Interviewer: A tyrosine sits in a loop of phenylacetate-CoA oxygenase subunit PaaJ, just ahead of a serine, a glycine, a cysteine and a proline. That protein is our target, and its sequence is MDEKKIYEILESVKDPEIPVLSIADLGILRNVEISEEGKLIVTITPTYSGCPAMDTIEKDILKALNSEGYDAEIKTSISPAWTTDWLTKKGRKNLEEYGIAPPAESTTDKSFLTGSHKELRCPQCKSTDTEMISHFGSTACKALYKCKDCLEPFDYFKCI

The starting design, an 87-residue minibinder, is GIYEFEYRVRLTNGRTLDVEIRIRDEDDDEEIYRLFEDYMREFLYENRYVLSKVDDEKEIEDYLRDIASRILGVDPDNIEVIARLRN

How do they meet?

Designer: The binder's two helices flank that tyrosine, Y48, and also reach the target's M54, E58, I78, F136 and the stretch from K110 to L113. Every structure and effect on binding here is a prediction, presumably a reasonable guess, but never a measurement.

Interviewer: The first step mutates the binder from P to E at position 76. What happens?

Designer: Computed binding is essentially unchanged. Neither residue makes steady contact with the target from this loop. The starting design remains the parent sequence, the best so far, against which each step is judged.

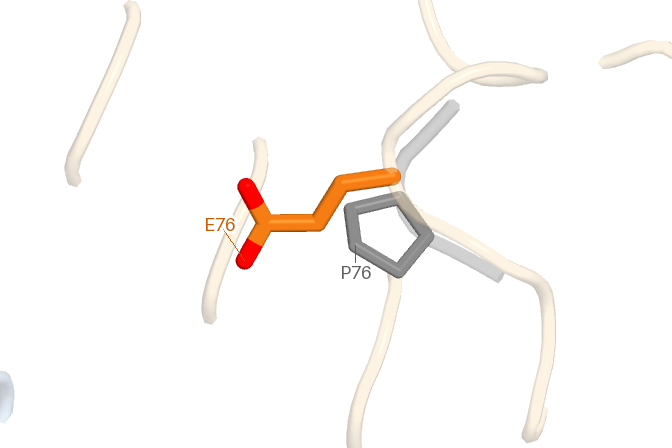
P to E at position 76, with the old side chain gray and the new one orange; target residues are blue in these close-ups, but none is near enough here. These views use one predicted model apiece and draw its polar contacts as dashes; the text follows the consensus of the predictions, so the two can differ.

Interviewer: And D to N at position 66, in the second helix?

Designer: It is predicted to be tolerated, but isn't kept. The aspartate only grazes the target's A81. Asparagine loses that touch, and the binder's I67 leaves the target's I160, apparently at little cost.

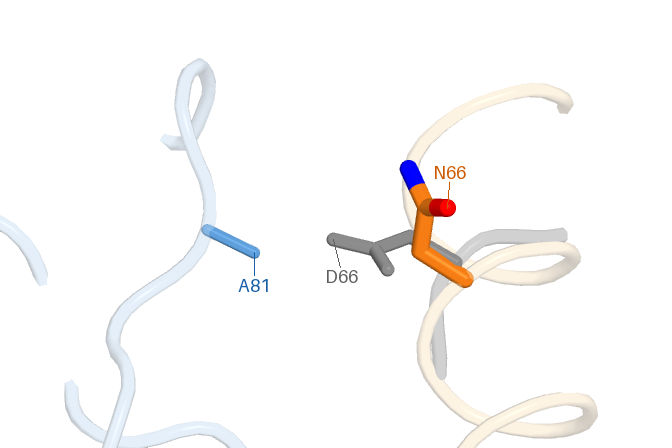
D to N at position 66, beside the target's A81.

Interviewer: What about N to Q at position 47, V to I at position 50 and N to Q at position 87?

Designer: Computed binding holds level, so the parent sequence stays. Q47 hydrogen-bonds to the backbone of the target's Y48, which asparagine only brushes. I50 keeps the target's P46 but trades M54 for G50, and position 87 has no steady contact. An extra hydrogen bond need not bring a net gain.

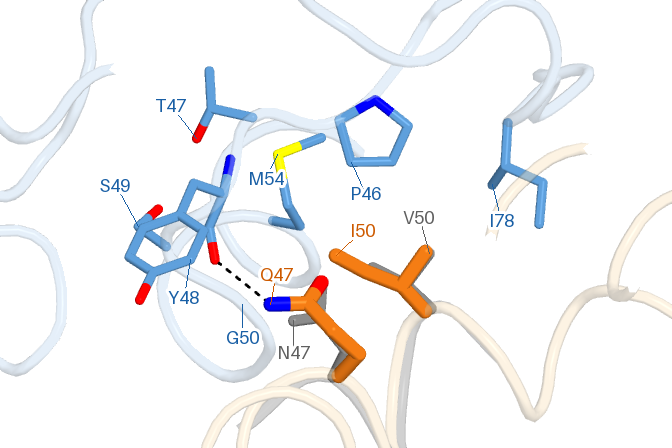
N to Q at position 47 and V to I at position 50, near the target's P46 to G50, M54 and I78.

Interviewer: Next come E to F at position 46, Y to F at position 63 and I to V at position 67.

Designer: The set is predicted to be neutral and is left behind. F46 adds the target's F136 to an existing contact with A140. F63 picks up the target's Y48, while the shorter V67 loses Y48 and I160. These shifts may offset each other.

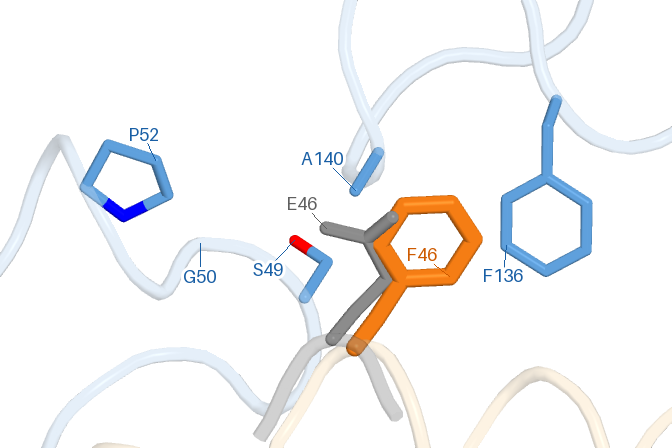
E to F at position 46, among the target's S49, G50, P52, F136 and A140.

Interviewer: What does E to N at position 46 do?

Designer: That is a predicted gain, and it becomes the parent sequence. Glutamate rests against the target's A140, whereas asparagine also lightly touches Y48 through C51. The binder's N47 gains a hydrogen bond to the Y48 backbone. A short, neutral amide probably suits this loop's exposed backbone better than a longer, charged group.

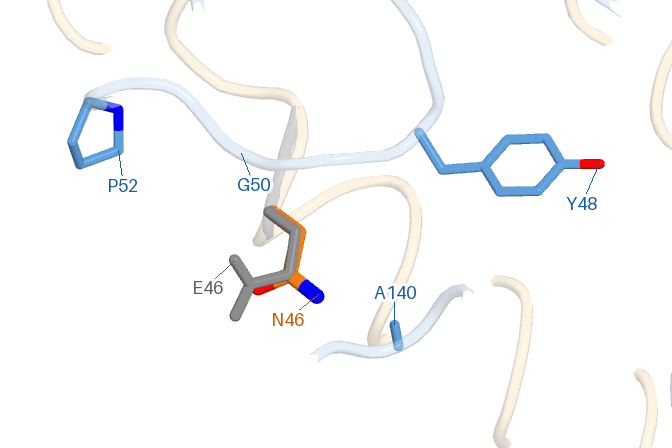
E to N at position 46, with the target's Y48, G50, P52 and A140.

Interviewer: And E to A at position 42?

Designer: It is predicted to be tolerated, and the glutamate stays. Here E42 only skims the target's A140, so alanine has little to lose. The binder's N47 gives up its new hydrogen bond, while D27 gains one to the target's K110.

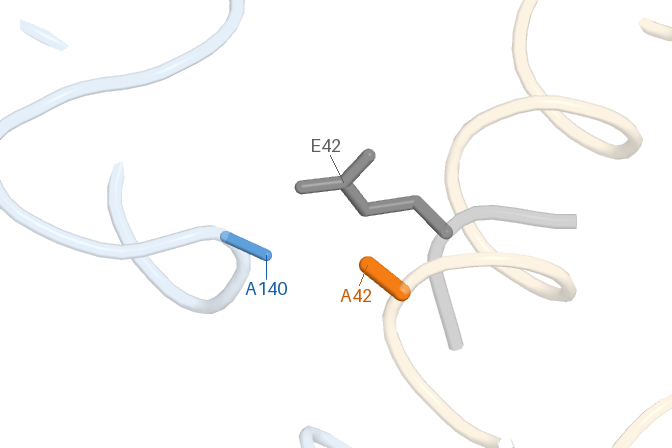
E to A at position 42, near the target's A140.

Interviewer: Now I to V at position 23, I to V at position 32 and K to E at position 58.

Designer: Computed binding goes up, and all three are carried forward. V32 sits against the target's K110, where isoleucine only grazes L113 and T114. The binder's L35 gains the target's H135 and F136, and its Y39 hydrogen-bonds to the Y48 backbone. The first helix may be settling differently. Binder positions 23 and 58 have no steady contact, but no single mutation can take the credit.

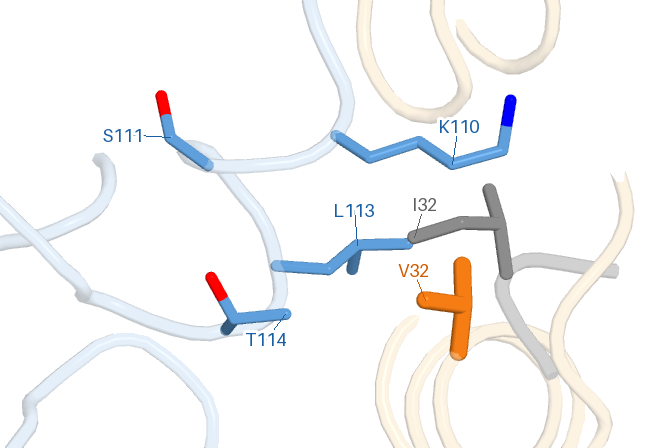
I to V at position 32, beside the target's K110, S111, L113 and T114.

Interviewer: What about E to S at position 42?

Designer: That is predicted to impair binding, so it is dropped. In this parent sequence, E42 hydrogen-bonds to the backbone of the target's A140, and serine seems too short to reach. The binder's N46 also loses a bond it now makes to the target's S49 backbone. Alanine was probably tolerated because E42 had no such role in the earlier design.

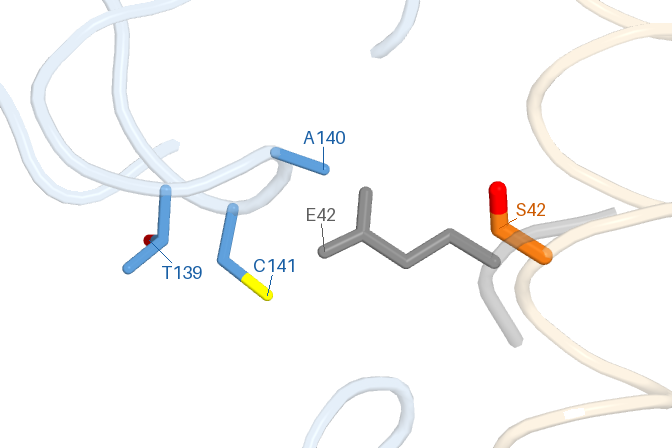
E to S at position 42, with the target's T139, A140 and C141.

Interviewer: And N to Y at position 47?

Designer: Computed binding goes down, and the asparagine stays. Tyrosine keeps the target's G50, adds P46 and bonds to the T47 backbone. But the binder's Y39 and N46 lose their hydrogen bonds to that loop. The rigid ring may win its own contacts by displacing its neighbors.

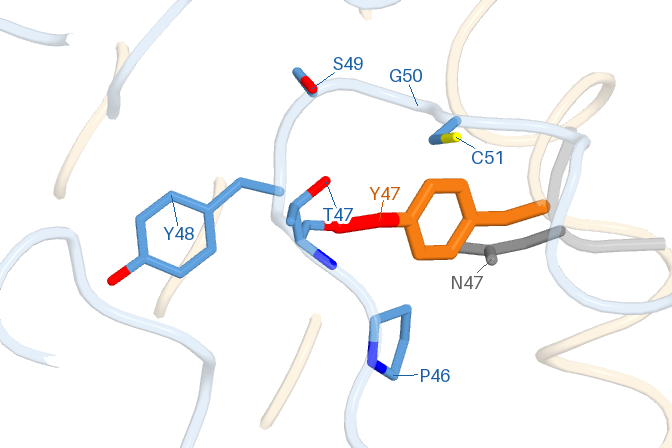
N to Y at position 47, along the target's P46 to C51.

Interviewer: Take D to E at position 38, Y to F at position 39 and N to Y at position 46.

Designer: Together they give a predicted loss and are discarded. E38 lies more fully against the target's F136, but F39 lacks the hydroxyl that bonds to the Y48 backbone. Y46 gives up the target's S49 and P52, though its backbone bonds to C51. Either aromatic substitution could be responsible.

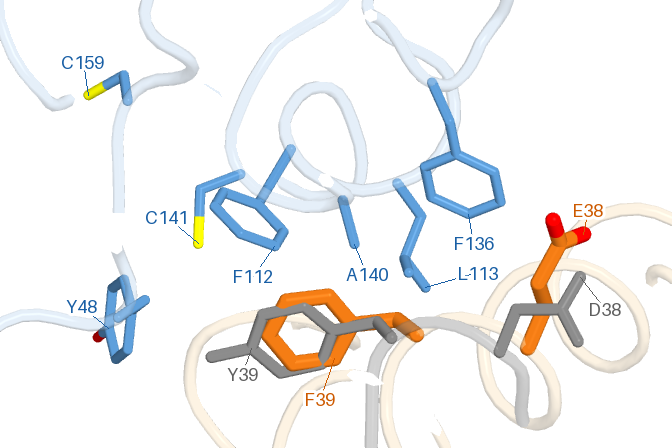
D to E at position 38 and Y to F at position 39, near the target's Y48, F112, L113, F136 and A140.

Interviewer: How about V to I at position 32, N to R at position 46 and N to Q at position 47?

Designer: They are predicted to be damaging, so the parent sequence stands. I32 still meets the target's K110, and Q47 only brushes the loop. R46 leaves the target's S49, G50 and P52 for A140. I suspect the long arginine, but this step doesn't isolate it.

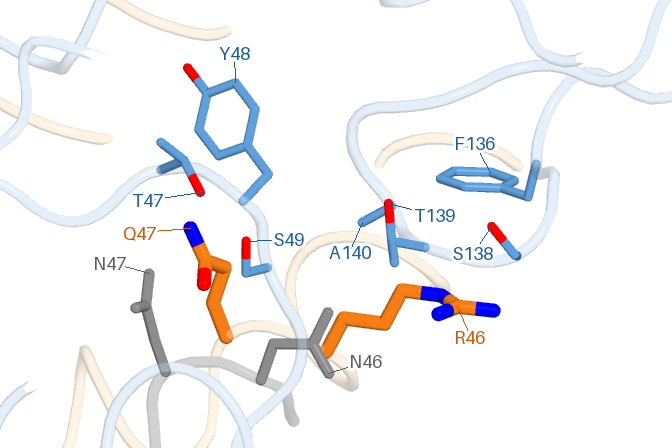
N to R at position 46 and N to Q at position 47, between the target's T47 to S49 and F136, T139 and A140.

Interviewer: And N to I at position 46 alone?

Designer: Computed binding falls sharply, and it isn't kept. Isoleucine touches the target's S49, F136 and A140, but its side chain cannot hydrogen-bond, and it loses G50 and P52. The binder's L35 and Y39 lose contacts too. With nothing else mutated, this strongly suggests that asparagine's small polar amide matters here.

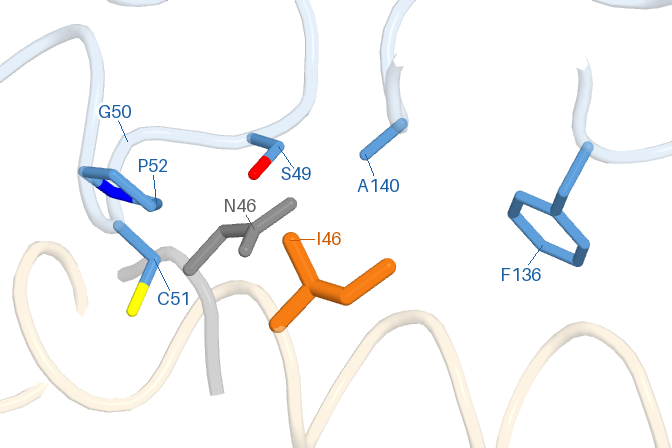
N to I at position 46, with the target's S49 to P52, F136 and A140.

Interviewer: Next are N to Q at position 47, D to I at position 66 and L to H at position 72.

Designer: Computed binding hardly moves, and none is retained. Q47 keeps the target's G50, and I66 still just grazes A81. H72 loses a backbone bond to the target's K110, but the binder's D27 gains a salt bridge there, perhaps compensating. The binder's Y39 also loses its bond to the target's Y48, so that bond alone can't explain the outcomes.

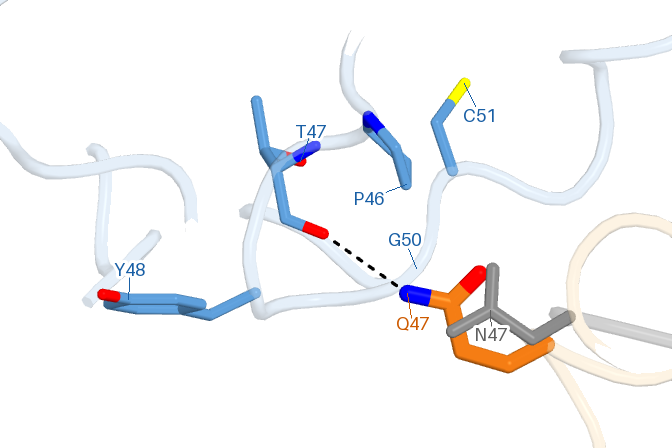
N to Q at position 47, near the target's P46, T47, Y48, G50 and C51.

Interviewer: What does I to K at position 71 do?

Designer: It brings a predicted loss, so isoleucine stays. I71 nestles against the target's Y48, F112 and L113. Lysine abandons that hydrophobic patch for a salt bridge with D109 and bonds to the K110 and I160 backbones. Such polar contacts compete with water and probably cannot repay the lost packing.

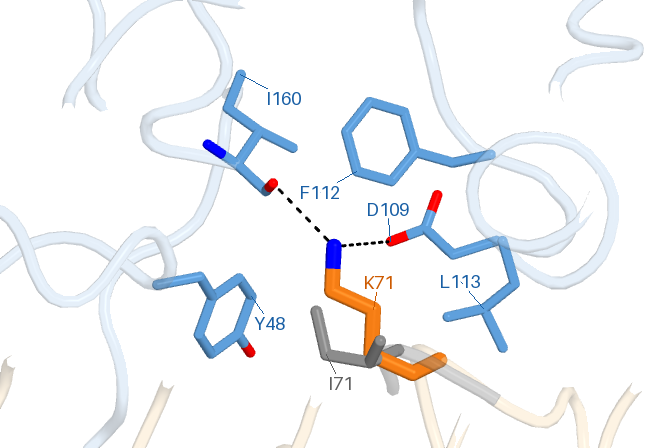
I to K at position 71, among the target's Y48, D109, F112, L113 and I160.

Interviewer: And Y to W at position 49?

Designer: It is predicted to impair binding and is set aside. The binder's Y49 lies across the target's M54, D55 and E58, hydrogen-bonding to E58. Tryptophan trades D55 for C51 and loses that bond, while the binder's F43 leaves the target's G50. Tyrosine's smaller ring and hydroxyl seem to fit this partly acidic helix better.

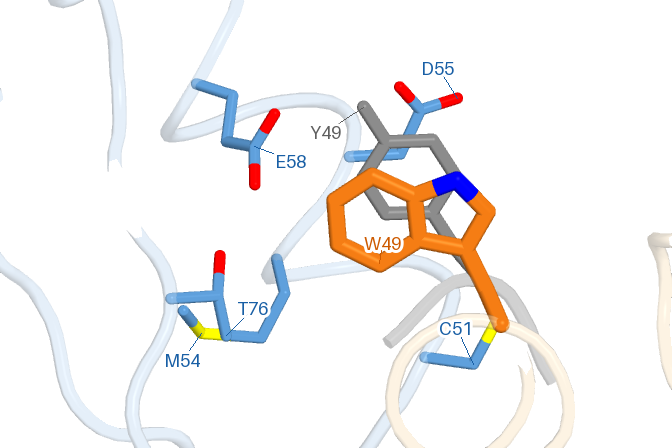
Y to W at position 49, with the target's C51, M54, D55, E58 and T76.

Interviewer: What about N to M at position 47?

Designer: That is predicted to be advantageous, and it joins the parent sequence. Methionine keeps the target's G50 and adds P46. Tyrosine reaches both too, but methionine spares the loop hydrogen bonds of the binder's Y39 and N46, although Y39 loses some packing. A flexible, nonpolar chain seems to suit this spot better than a ring or an amide.

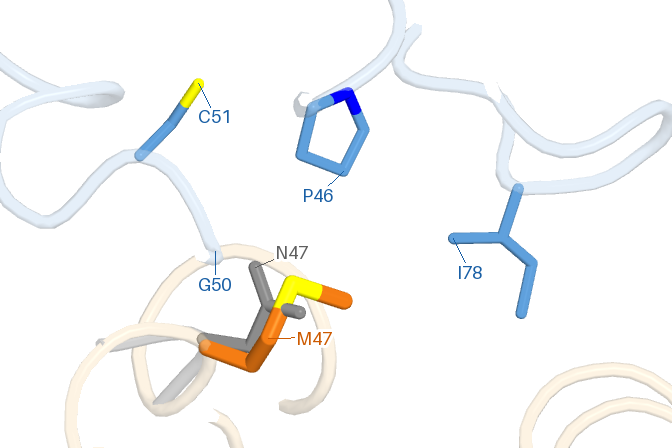
N to M at position 47, near the target's P46, G50, C51 and I78.

Interviewer: And I to L at position 2?

Designer: It is predicted to be neutral and isn't adopted. Neither residue in this strand steadily touches the target.

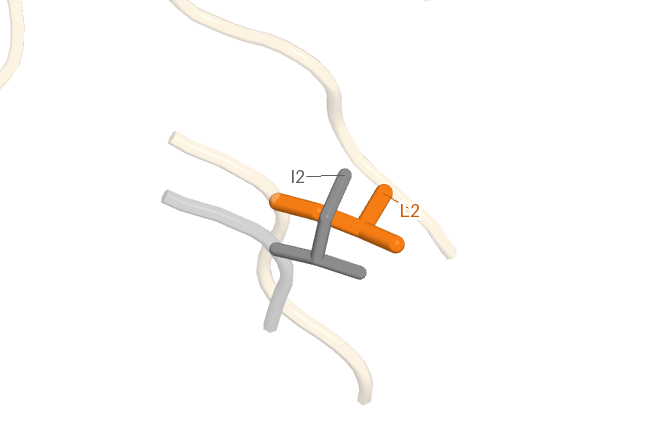
I to L at position 2, with no target residue close enough to show.

Interviewer: Which design comes out best?

Designer: The one carrying V23, V32, N46, M47 and E58. It shows a large predicted gain over the start, with a confidently modelled interface. Its sequence is GIYEFEYRVRLTNGRTLDVEIRVRDEDDDEEVYRLFEDYMREFLYNMRYVLSKVDDEEEIEDYLRDIASRILGVDPDNIEVIARLRN

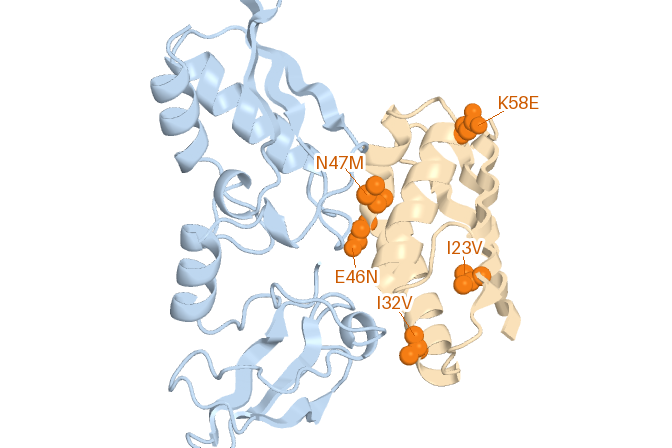
The final complex, with the target pale blue, the binder pale orange and the side chains that differ from the start as orange spheres.

Interviewer: So what does this target want from a binder?

Designer: Along the target's loop from P46 to P52, the predictions favor a small amide at binder position 46 and a flexible, nonpolar chain at 47. They favor tyrosine at binder position 49, facing the target's M54 and E58, and a hydrophobic residue at 71, against Y48, F112 and L113. At binder position 42, they favor glutamate once it can reach the target's A140 backbone.

The binder's L35, Y39, F43, V50, Y63 and I67 supply further modelled packing, and its D25 and K53 pair with the target's K110 and E58, though none is tested alone.

The predictions argue against isoleucine at binder position 46 above all, and less certainly against arginine or tyrosine there. They also disfavor tyrosine at 47, tryptophan at 49, serine at 42 and lysine at 71. New contacts seem to help most when the neighboring ones survive.